Mutating an antibody against UPF0311 protein HNR25_004484

A tyrosine on one of the target's strands lies against several antibody side chains at once, in a site that also includes a proline-bearing loop and a helical tryptophan. The target is UPF0311 protein HNR25_004484 from Actinomycetes, and the binder is an antibody Fv. All structures and binding effects described here are computed, and none is measured.

Target sequence: MPLTLEYAFTVTVELGEPREVGTTYAGFRRVIPIAGGTVDGPALTGEVLPGGADWNLVRPDGAVHVWARYEIRSADGAVITVVNEGLADPAGPPGGGAARACPTHPVFEVPEGGPTWLNTAFFAGRLSLPTEPGDPVAVDVHRILAQ

Starting design: VH: DVQLQESGPSLVKPSQTLSLTCSVTGDSSRGKLRSWIRKFPGNRLEYMGFVTQTGDTYYNPSLKSRISITRDTSKNQYYLDLNSVTTEDTATYYCANMPGDYWGQGTLVTVSA VL: DIVLTQSPATLSVTPGNSVSLSCRASQSVYSLLHWYQQKSHESPRLLIKYAKILASGIPSRFSGSGSGTDFTLSINSVETEDFGMYFCQQHYTPHGTFGGGTKLEIK

Structure prediction before any mutation:
């Protein structure tokens, strides 16, 4: 049986001005602040809280590593910690051009009294850049089912 | 204030495509998901499907061979196409947010020869 | 598909009394259950989201409880404006499903 994906919700993430570290032993480092956003979907609604960031890395092999840590607040008021890790293929899409999306694995830590089912489900994400400049980045979150 | 309004024909012949438009005003958020829901005679509600802000679509399995939901973000409009209709598709059709905090007024579509 | 069974089908009540409406799911939907009111010739109105959260603009006499498979909508001191149809909806699956409804009518 192949793994299946079941759509849960989309996190829209508003980004702030990148802080460039530059070239390090690990690659080209930048820290991209998270300024806010929304959560919308059948399984969760809420808002993205400001204060987190993506510790973004362009690796020496050209892959772009995304590692974001931030909080969301669900509609019931729970504050949920998110770590979202992803990797963009250095080859880009067939036929050239820059990658517009990459796969991620978001992990949630939900307090008692909140939507705790997020603590025991396993997720895949699709991080995509907006089609218009200035629009937020989207992460389409899916539950992974091993049925 | 957010307003949703359905528009389209009130009468469709069997085997044709039912096409409806949902126009949204007062909602500038691109993160809102838009749903189509219908109410049959006898007060039964059926969730038809939705489109995400990124354009991905999720359909009721009972309709998936016949349904298409699309969007035009420049017009803030959302569309329902239901192919090969029969008299069993006669219903009041609604567009709504997810979760459904705002609904259109609904439009009755009758499928009849 | 997840089946939602609402009971009773019809509930007659004298204004001022309190009532409870039941919704049972065929499998766990966690807290991903919503309640709507629909009056004659009107669109549905969201009352309760995520089992327990009162929707904006809804009077505090409405409340929701439950999780998993058993859910309850409670109306304290029913008012004449509350008569109509009540539906539950699960959205644990992307194509949410609705219950068959409970008609609340004047006794």
């Amino acid at each position: 049986m192949p793994l299946t994906l079941e759509y849960a919700f989309t996190v829209t993430v508003e980004l702030g001005e990148p802080r460039e570290v530059g070239t390090t032993y690990a690659g080209f480092r930048r820290v991209i602040p998270i300024a806010g956003g929304t959560v919308d979907g059948p399984a969760l609604t809420g808002e993205v809280l400001p204060g987190g960031a993506d510790w973004n890395l362009v690796r020496p092999d050209g892959a772009v590593h995304v590692w974001a840590r931030y909080e969301i607040r669900s509609a019931d008021g729970a504050v949920i910690t998110v770590v979202n890790e992803g990797l963009a293929d250095p080859a880009g899409p067939p036929g050239g051009g820059a990658a517009r999306a990459c796969p991620t694995h978001p992990v949630f830590e939900v307090p008692e009294g909140g939507p705790t089912w997020l603590n025991t489900a396993f997720f895949a994400g699709r991080l995509s850049l907006p089609t218009e400049p200035g629009d937020p980045v989207a992460v389409d979150v899916h539950r992974i089912l091993a049925q | 204030d957010v307003q949703l309004q359905e528009s389209g024909p009130s009468l469709v012949k069997p085997s044709q495509t039912l096409s409806l438009t949902c126009s949204v005003t007062g909602d500038s958020s691109r993160g809102k998901l838009r749903s189509w829901i219908r109410k049959f005679p006898g007060n039964r509600l059926e969730y038809m499907g939705f489109v995400t802000q990124t354009g991905d679509t999720y359909y009721n399995p009972s309709l998936k061979s016949r349904i298409s939901i699309t969007r035009d973000t420049s017009k803030n409009q959302y569309y329902l196409d239901l192919n090969s209709v029969t008299t069993e598709d006669t219903a009041t059709y609604y567009c709504a947010n997810m979760p459904g905090d705002y609904w259109g007024q609904g439009t009755l579509v009758t499928v009849s020869a | 598909d997840i089946v939602l069974t609402q009971s009773p089908a019809t509930l007659s009540v004298t204004p001022g009394n309190s009532v409870s409406l039941s919704c049972r799911a065929s499998q766990s939907v966690y807290s991903l259950l919503h309640w709507y009111q629909q009056k004659s010739h009107e669109s549905p109105r969201l009352l309760i989201k995520y089992a327990k959260i009162l929707a904006s603009g809804i009077p505090s006499r409405f409340s929701g409880s439950g999780s998993g498979t058993d859910f309850t909508l409670s109306i304290n001191s029913v008012e004449t404006e509350d008569f109509g149809m009540y539906f539950c909806q699960q959205h644990y699956t992307p194509h949410g499903t609705f219950g068959g409804g409970t008609k609340l009518e004047i006794k």

Residues are numbered sequentially along each chain, not by an antibody scheme. Each trial mutates the template, meaning the best design so far, and is compared with it.

Trial 1. Heavy-chain Phe50 rests against target Tyr7 and Pro42, and heavy-chain Tyr58 also meets Tyr7. Would you agree with a colleague that heavy-chain Phe50Leu with Tyr58Arg weakens binding?

Result: Yes, predicted binding is far weaker, and the template stays. The variant cannot be placed reliably on the target. Removing both rings around target Tyr7 may be the cause, but neither mutation is tested alone.

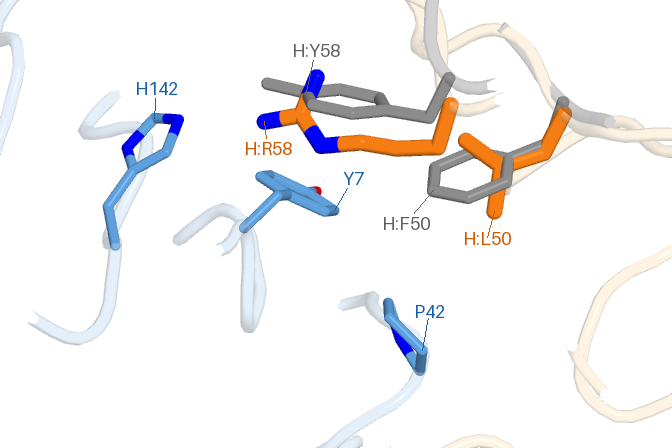
Heavy-chain Phe50Leu and Tyr58Arg overlaid on the template's pose, with old side chains gray, new ones orange, and target Tyr7, Pro42 and His142 blue. Each close-up shows one of several predicted models, with close polar atoms joined by dashes; the description keeps to bonds found in a majority of the models.

Trial 2. Heavy-chain Lys32 grazes target Asp40, and heavy-chain Gln53 lies against target Thr10. Is heavy-chain Lys32Tyr with Gln53Phe affinity-enhancing, affinity-reducing or affinity-neutral?

Result: Strongly affinity-reducing in the prediction, so the pair is dropped. No dependable binding arrangement emerges. Bulky rings may suit this polar patch less well than flexible polar side chains.

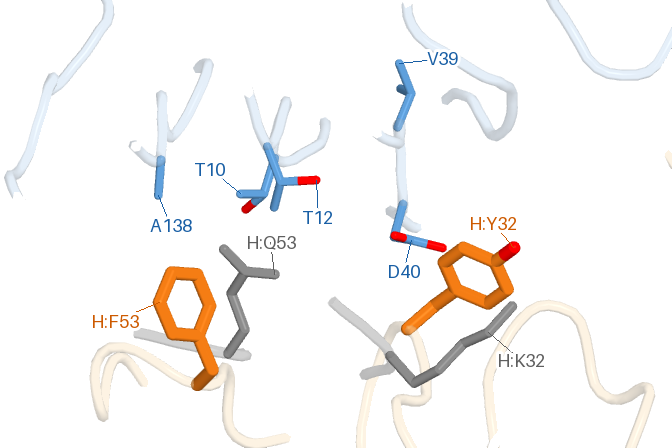
Heavy-chain Lys32Tyr and Gln53Phe overlaid on the template's pose, near target Thr10, Thr12 and Asp40.

Trial 3. Heavy-chain Lys32 only brushes target Asp40, while light-chain Tyr30 leans on target Trp117. What is your call on heavy-chain Lys32Asn with light-chain Tyr30Leu: keep, cut or indifferent?

Result: Indifferent; modelled binding is flat, and the template stays. Asn32 makes a backbone hydrogen bond with target Asp40, and Leu30 still meets Trp117, suggesting that this contact needs no ring. Packing lost by heavy-chain Leu33 and Met98 may offset any gain.

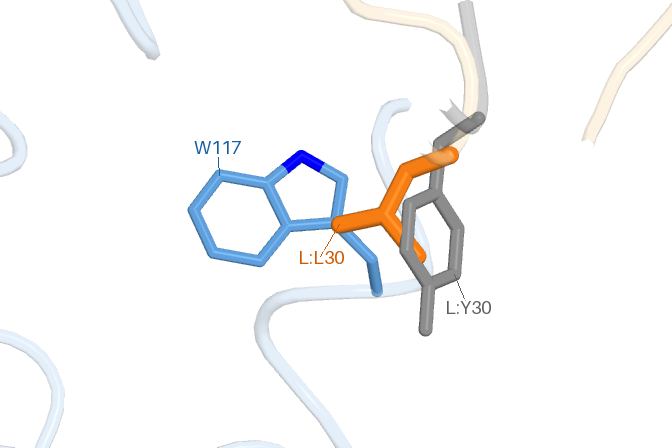
Light-chain Tyr30Leu beside target Trp117.

Trial 4. Heavy-chain Gln53 and Tyr58 touch target Thr10 and Tyr7, respectively. Does heavy-chain Gln53Ser with Tyr58Met improve binding, or is it a liability?

Result: It is a large predicted liability and is discarded. The variant's placement is too uncertain to read contacts from. Each position has now figured in two severe losses, though always with a partner mutation.

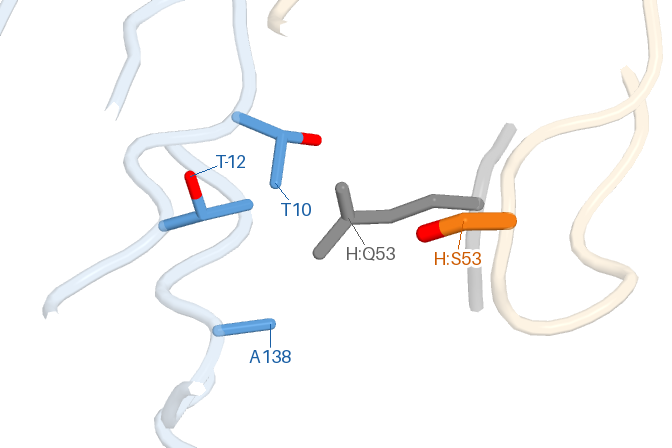
Heavy-chain Gln53Ser overlaid on the template's pose, near target Thr10, Thr12 and Ala138.

Trial 5. Light-chain Tyr30 contacts target Trp117, while light-chain Tyr50 hydrogen-bonds to target Thr45 and touches Ala75. What verdict would you give light-chain Tyr30Glu with Tyr50Gln?

Result: Favourable; predicted binding goes up, and this becomes the template. Glu30 only just reaches target Arg143, and Gln50 skims target Thr45. These sparser contacts do not explain the gain.

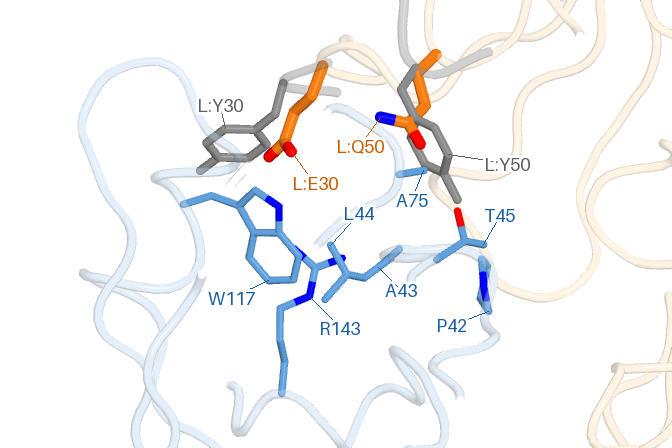
Light-chain Tyr30Glu and Tyr50Gln with target Thr45, Ala75, Trp117 and Arg143.

Trial 6. Heavy-chain Leu33 touches target Tyr7 and Asp40, heavy-chain Phe50 touches Tyr7, and light-chain Pro94 meets target Glu6. Do heavy-chain Leu33Asn and Phe50Leu with light-chain Pro94Tyr hurt or help?

Result: Neither, by the prediction, so none is carried forward. Asn33 hydrogen-bonds to target Asp40, Leu50 still reaches Tyr7, and Tyr94 adds a backbone hydrogen bond with Glu6. Heavy-chain Asp56 loses its salt bridge to target Arg126, so gains and losses may cancel. Phe50Leu is tolerable in this company.

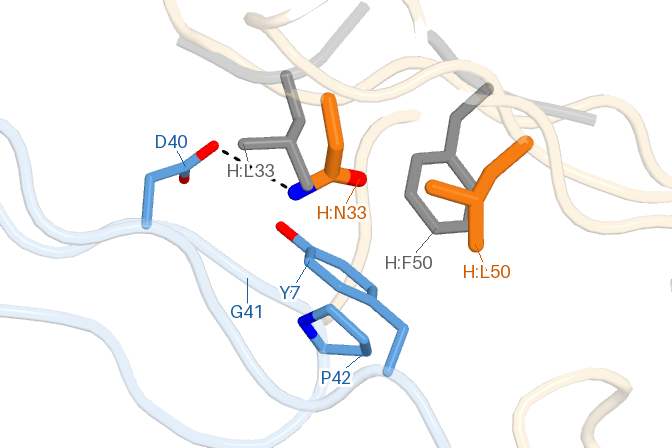
Heavy-chain Leu33Asn and Phe50Leu with target Tyr7, Asp40 and Pro42.

Trial 7. Heavy-chain Thr54 both hydrogen-bonds to target Asp140 and presses against it. Is a colleague correct to expect poorer binding from heavy-chain Thr54Ser?

Result: Yes, computed binding is much poorer, and threonine stays. Serine keeps the hydrogen bond but loses the packing, so threonine's methyl group probably matters. The bridge from heavy-chain Asp56 to target Arg126 also goes, although trial 6 loses it without net cost.

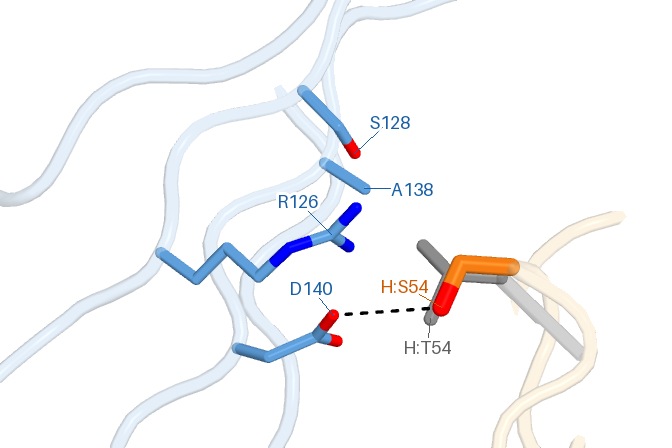
Heavy-chain Thr54Ser with target Arg126, Ala138 and Asp140.

Trial 8. Light-chain Pro94 sits against target Glu6. Would you class light-chain Pro94Val as enhancing, reducing or neutral for affinity?

Result: Neutral for predicted affinity, so proline remains. Valine touches target Glu6 and also Tyr7. Together with trial 6, this suggests a tolerant position.

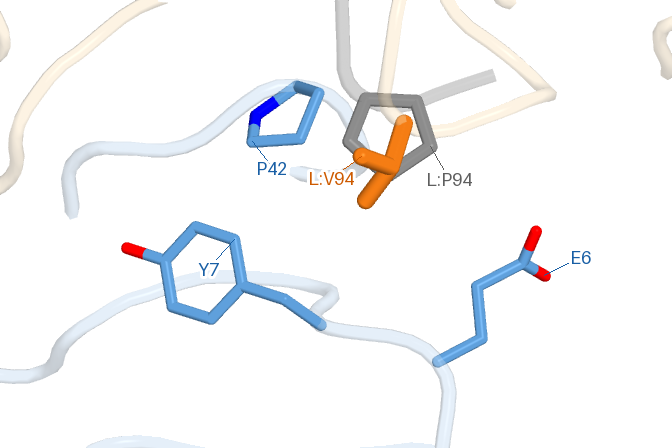
Light-chain Pro94Val with target Glu6, Tyr7 and Pro42.

Trial 9. Heavy-chain Leu33 contacts target Tyr7 and Asp40. Heavy-chain Asp56 pairs with target Arg126 but lies near the like charge of target Asp140. Is heavy-chain Leu33Ile with Asp56Phe one to keep, cut or treat with indifference?

Result: Keep; modelled binding improves, and both enter the template. Ile33 retains the Asp40 contact, while Phe56 settles against target Tyr7 and His142, which heavy-chain Tyr58 releases. Exchanging charge repulsion for aromatic packing plausibly outweighs the lost salt bridge, though the two mutations' shares are unknown.

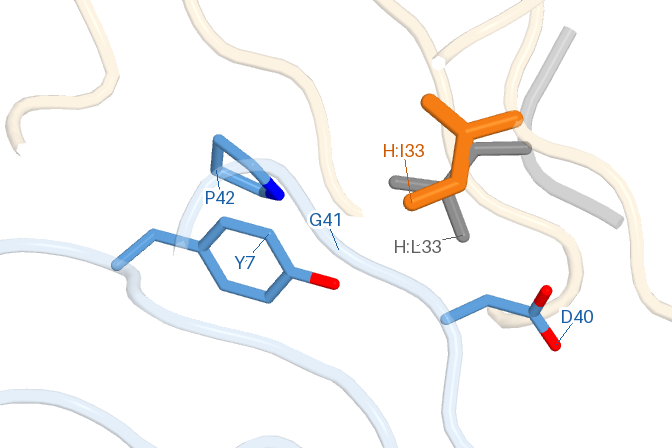
Heavy-chain Leu33Ile with target Tyr7, Asp40 and Pro42.

Trial 10. Heavy-chain Thr52 abuts target Tyr7, whereas light-chain Leu33 has no lasting contact with the target. Is heavy-chain Thr52Ile with light-chain Leu33Phe an improvement or a liability?

Result: A severe liability in the prediction, and the template stands. No trustworthy pose is found. Isoleucine might crowd target Tyr7, or phenylalanine might distort its own light-chain loop.

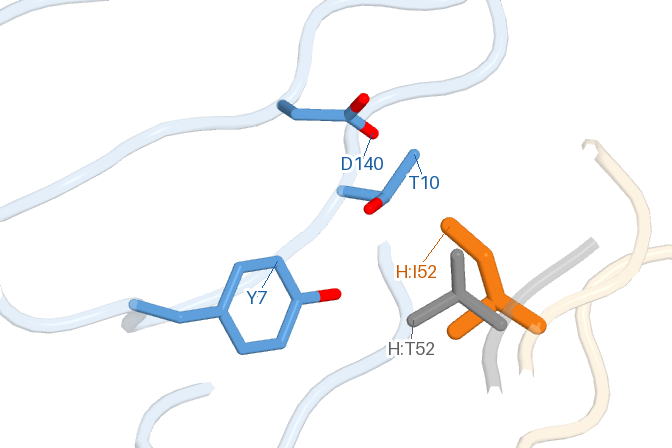
Heavy-chain Thr52Ile with target Tyr7, Thr10 and Asp140.

Trial 11. In the current template, light-chain Glu30 and Leu32 touch target Trp117, Leu32 also meets target Ala43, and light-chain Gln50 hydrogen-bonds to target Thr45. How would you judge light-chain Glu30Phe, Leu32Met and Gln50His together?

Result: Unfavourable; predicted binding goes down, and the set is dropped. The antibody shifts, bringing Phe30 to target Tyr7, Asp140 and His142, Met32 to Tyr7 and Asp40, and His50 to Asp40, Gly41 and Pro42. These contacts apparently fail to replace the earlier ones, including those with target Asp76 and Arg143.

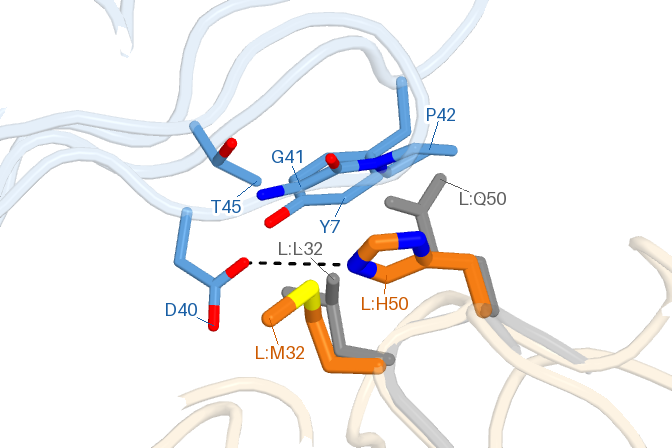
Light-chain Leu32Met and Gln50His, with the template overlaid on the variant's pose, near target Tyr7, Asp40 and Pro42.

Trial 12. Heavy-chain Thr54 holds target Asp140 through packing and a hydrogen bond. Does heavy-chain Thr54Arg hurt or help?

Result: It hurts computed binding greatly and is not kept. Arginine leaves Asp140, hydrogen-bonding to target Ser128 and the Pro136 backbone and touching Ala138. Heavy-chain Thr52 and Gln53 lose their hold on target Tyr7, Thr10 and Thr12. With serine also costly, this spot seems to require threonine's particular fit.

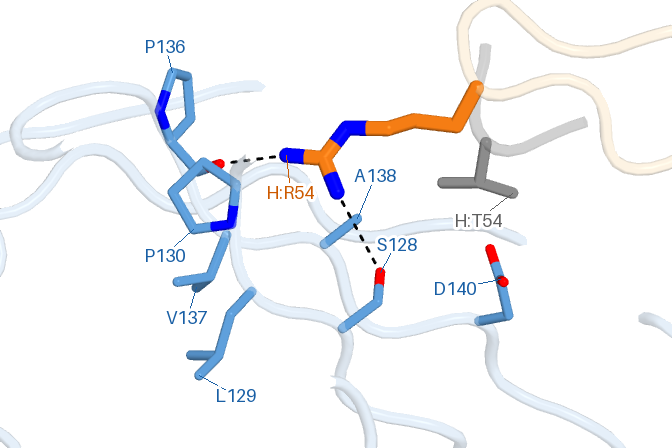
Heavy-chain Thr54Arg with target Ser128, Pro136, Ala138 and Asp140.

Trial 13. Heavy-chain Gly31 grazes target Asp40, and heavy-chain Ile33 rests on it. Light-chain Tyr92 lies against target Trp117 and Arg143, hydrogen-bonding to the latter. Do you share a colleague's view that heavy-chain Gly31Ile and Ile33Val with light-chain Tyr92Phe weaken binding?

Result: No, predicted binding is comparable, and the template stays. Ile31 makes no persistent contact, Val33 keeps target Asp40, and Phe92 keeps only Trp117. A new salt bridge from heavy-chain Lys32 to target Asp40 may help compensate.

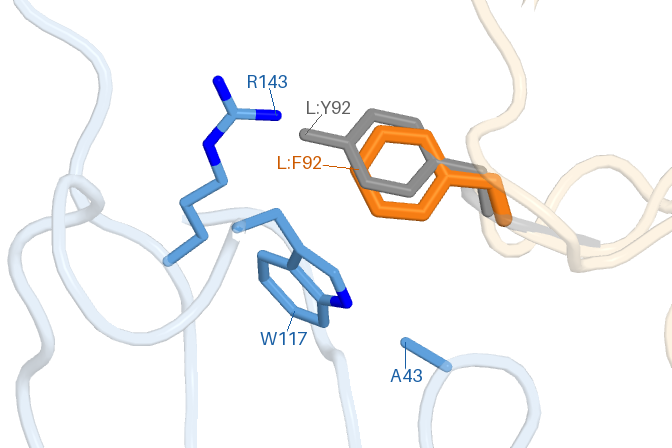
Light-chain Tyr92Phe with target Ala43, Trp117 and Arg143.

Trial 14. Light-chain Leu32 touches target Ala43 and Trp117, and light-chain Tyr92 engages target Trp117 and Arg143. Does light-chain Leu32Trp with Tyr92Glu enhance affinity, reduce it or leave it alone?

Result: It sharply reduces modelled affinity and is discarded. Trp32 meets target Ala43 and Leu44, while Glu92 scarcely reaches Ala43 and Arg143. Neither touches target Trp117, a likely reason for the loss.

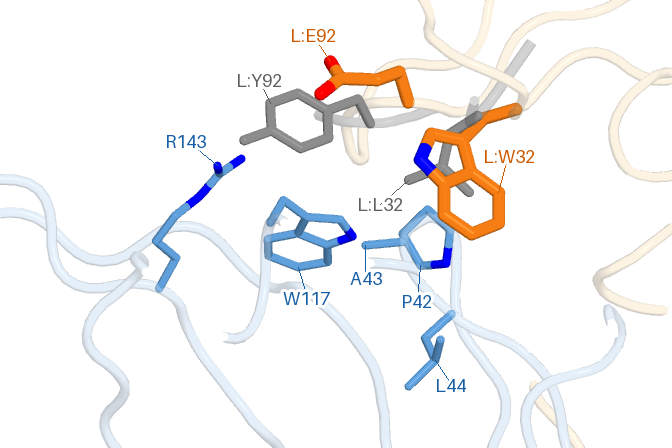
Light-chain Leu32Trp and Tyr92Glu with target Ala43, Leu44, Trp117 and Arg143.

Trial 15. Heavy-chain Pro99 brushes target Thr45, light-chain Glu30 meets target Trp117, and light-chain Tyr92 holds target Trp117 and Arg143. What is your call on heavy-chain Pro99Ser with light-chain Glu30Asp and Tyr92Phe: keep, cut or indifferent?

Result: Indifferent; predicted binding is level, and the template is unchanged. Ser99 has no stable contact, Asp30 stays on target Trp117, and Phe92 covers Trp117 and Arg143. The ring at light-chain 92 appears to matter more than its hydroxyl.

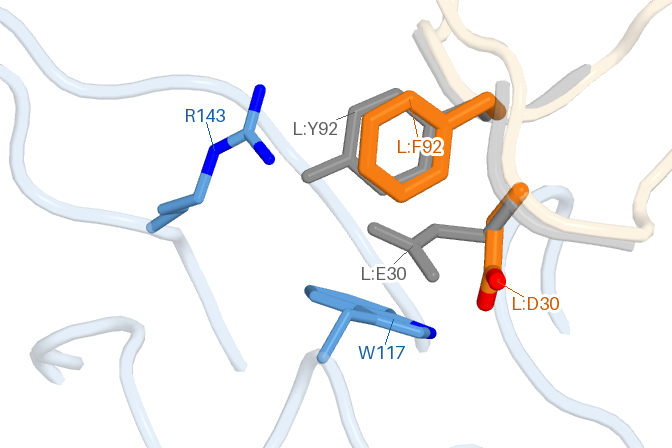
Light-chain Glu30Asp and Tyr92Phe with target Trp117 and Arg143.

Trial 16. Heavy-chain Met98 lies across target Gly41 and Pro42. Does heavy-chain Met98Val improve binding, or is it a liability?

Result: It improves predicted binding and joins the template. Valine touches only Pro42. Light-chain Pro94 gains contact with target Tyr7, and light-chain Gln50 loses its hydrogen bond to target Thr45. A short, branched side chain may fit this loop while giving up less flexibility than methionine.

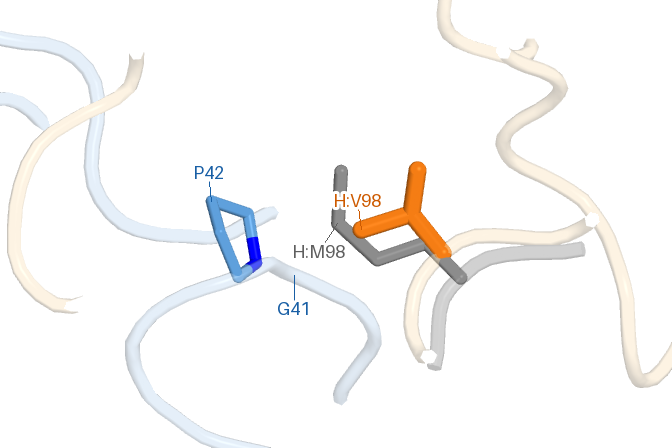
Heavy-chain Met98Val with target Gly41 and Pro42.

Trial 17. Light-chain Leu32 touches target Ala43, light-chain His91 touches target Pro42, and light-chain Tyr92 engages target Trp117 and Arg143. What is your verdict on light-chain Leu32Val, His91Thr and Tyr92Phe?

Result: Favourable; computed binding rises, and all three are kept. Val32 and Phe92 preserve the packing, though the hydrogen bond to Arg143 goes. Thr91 stays against target Pro42, hydrogen-bonds to its backbone, and pairs backbone to backbone with Ala43. Smaller side chains may let the loops approach more closely, but no mutation is isolated here.

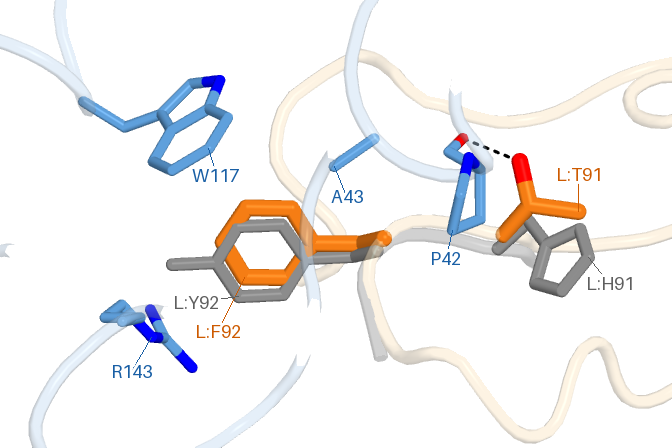
Light-chain His91Thr and Tyr92Phe with target Pro42, Ala43, Trp117 and Arg143.

This last template is the best design overall, predicted to bind far better than the start, with a confidently modelled interface. It carries heavy-chain Leu33Ile, Asp56Phe and Met98Val, and light-chain Tyr30Glu, Leu32Val, Tyr50Gln, His91Thr and Tyr92Phe.

Final design: VH: DVQLQESGPSLVKPSQTLSLTCSVTGDSSRGKIRSWIRKFPGNRLEYMGFVTQTGFTYYNPSLKSRISITRDTSKNQYYLDLNSVTTEDTATYYCANVPGDYWGQGTLVTVSA VL: DIVLTQSPATLSVTPGNSVSLSCRASQSVESVLHWYQQKSHESPRLLIKQAKILASGIPSRFSGSGSGTDFTLSINSVETEDFGMYFCQQTFTPHGTFGGGTKLEIK

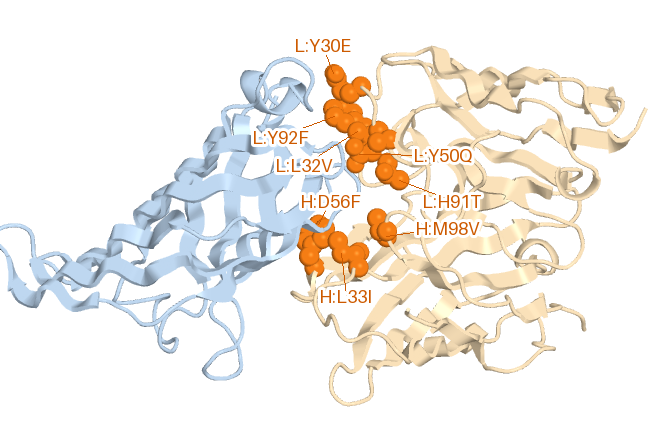
The whole final complex, with the target pale blue, the binder pale orange, and side chains that differ from the start as orange spheres.

The predictions favour surrounding target Tyr7 with hydrophobic side chains at heavy-chain 33, 50 and 56, alongside a small threonine at 52. The nearby polar strands suit heavy-chain Gln53 against target Thr10 and Thr12 and, most clearly, heavy-chain Thr54 against target Asp140. At the target's Pro42 and Ala43 loop, they favour compact, branched residues: valine at heavy-chain 98 and light-chain 32, and threonine at light-chain 91. Target Trp117 and Arg143 suit an aromatic ring at light-chain 92, while light-chain 30 and 94 accept more variety.

The predictions argue most directly against serine or arginine at heavy-chain 54. On the weaker evidence of combined mutations, they also discourage replacing heavy-chain Thr52, Gln53 or Tyr58, enlarging light-chain 32 or 33, and trading the ring at light-chain 92 for an acid.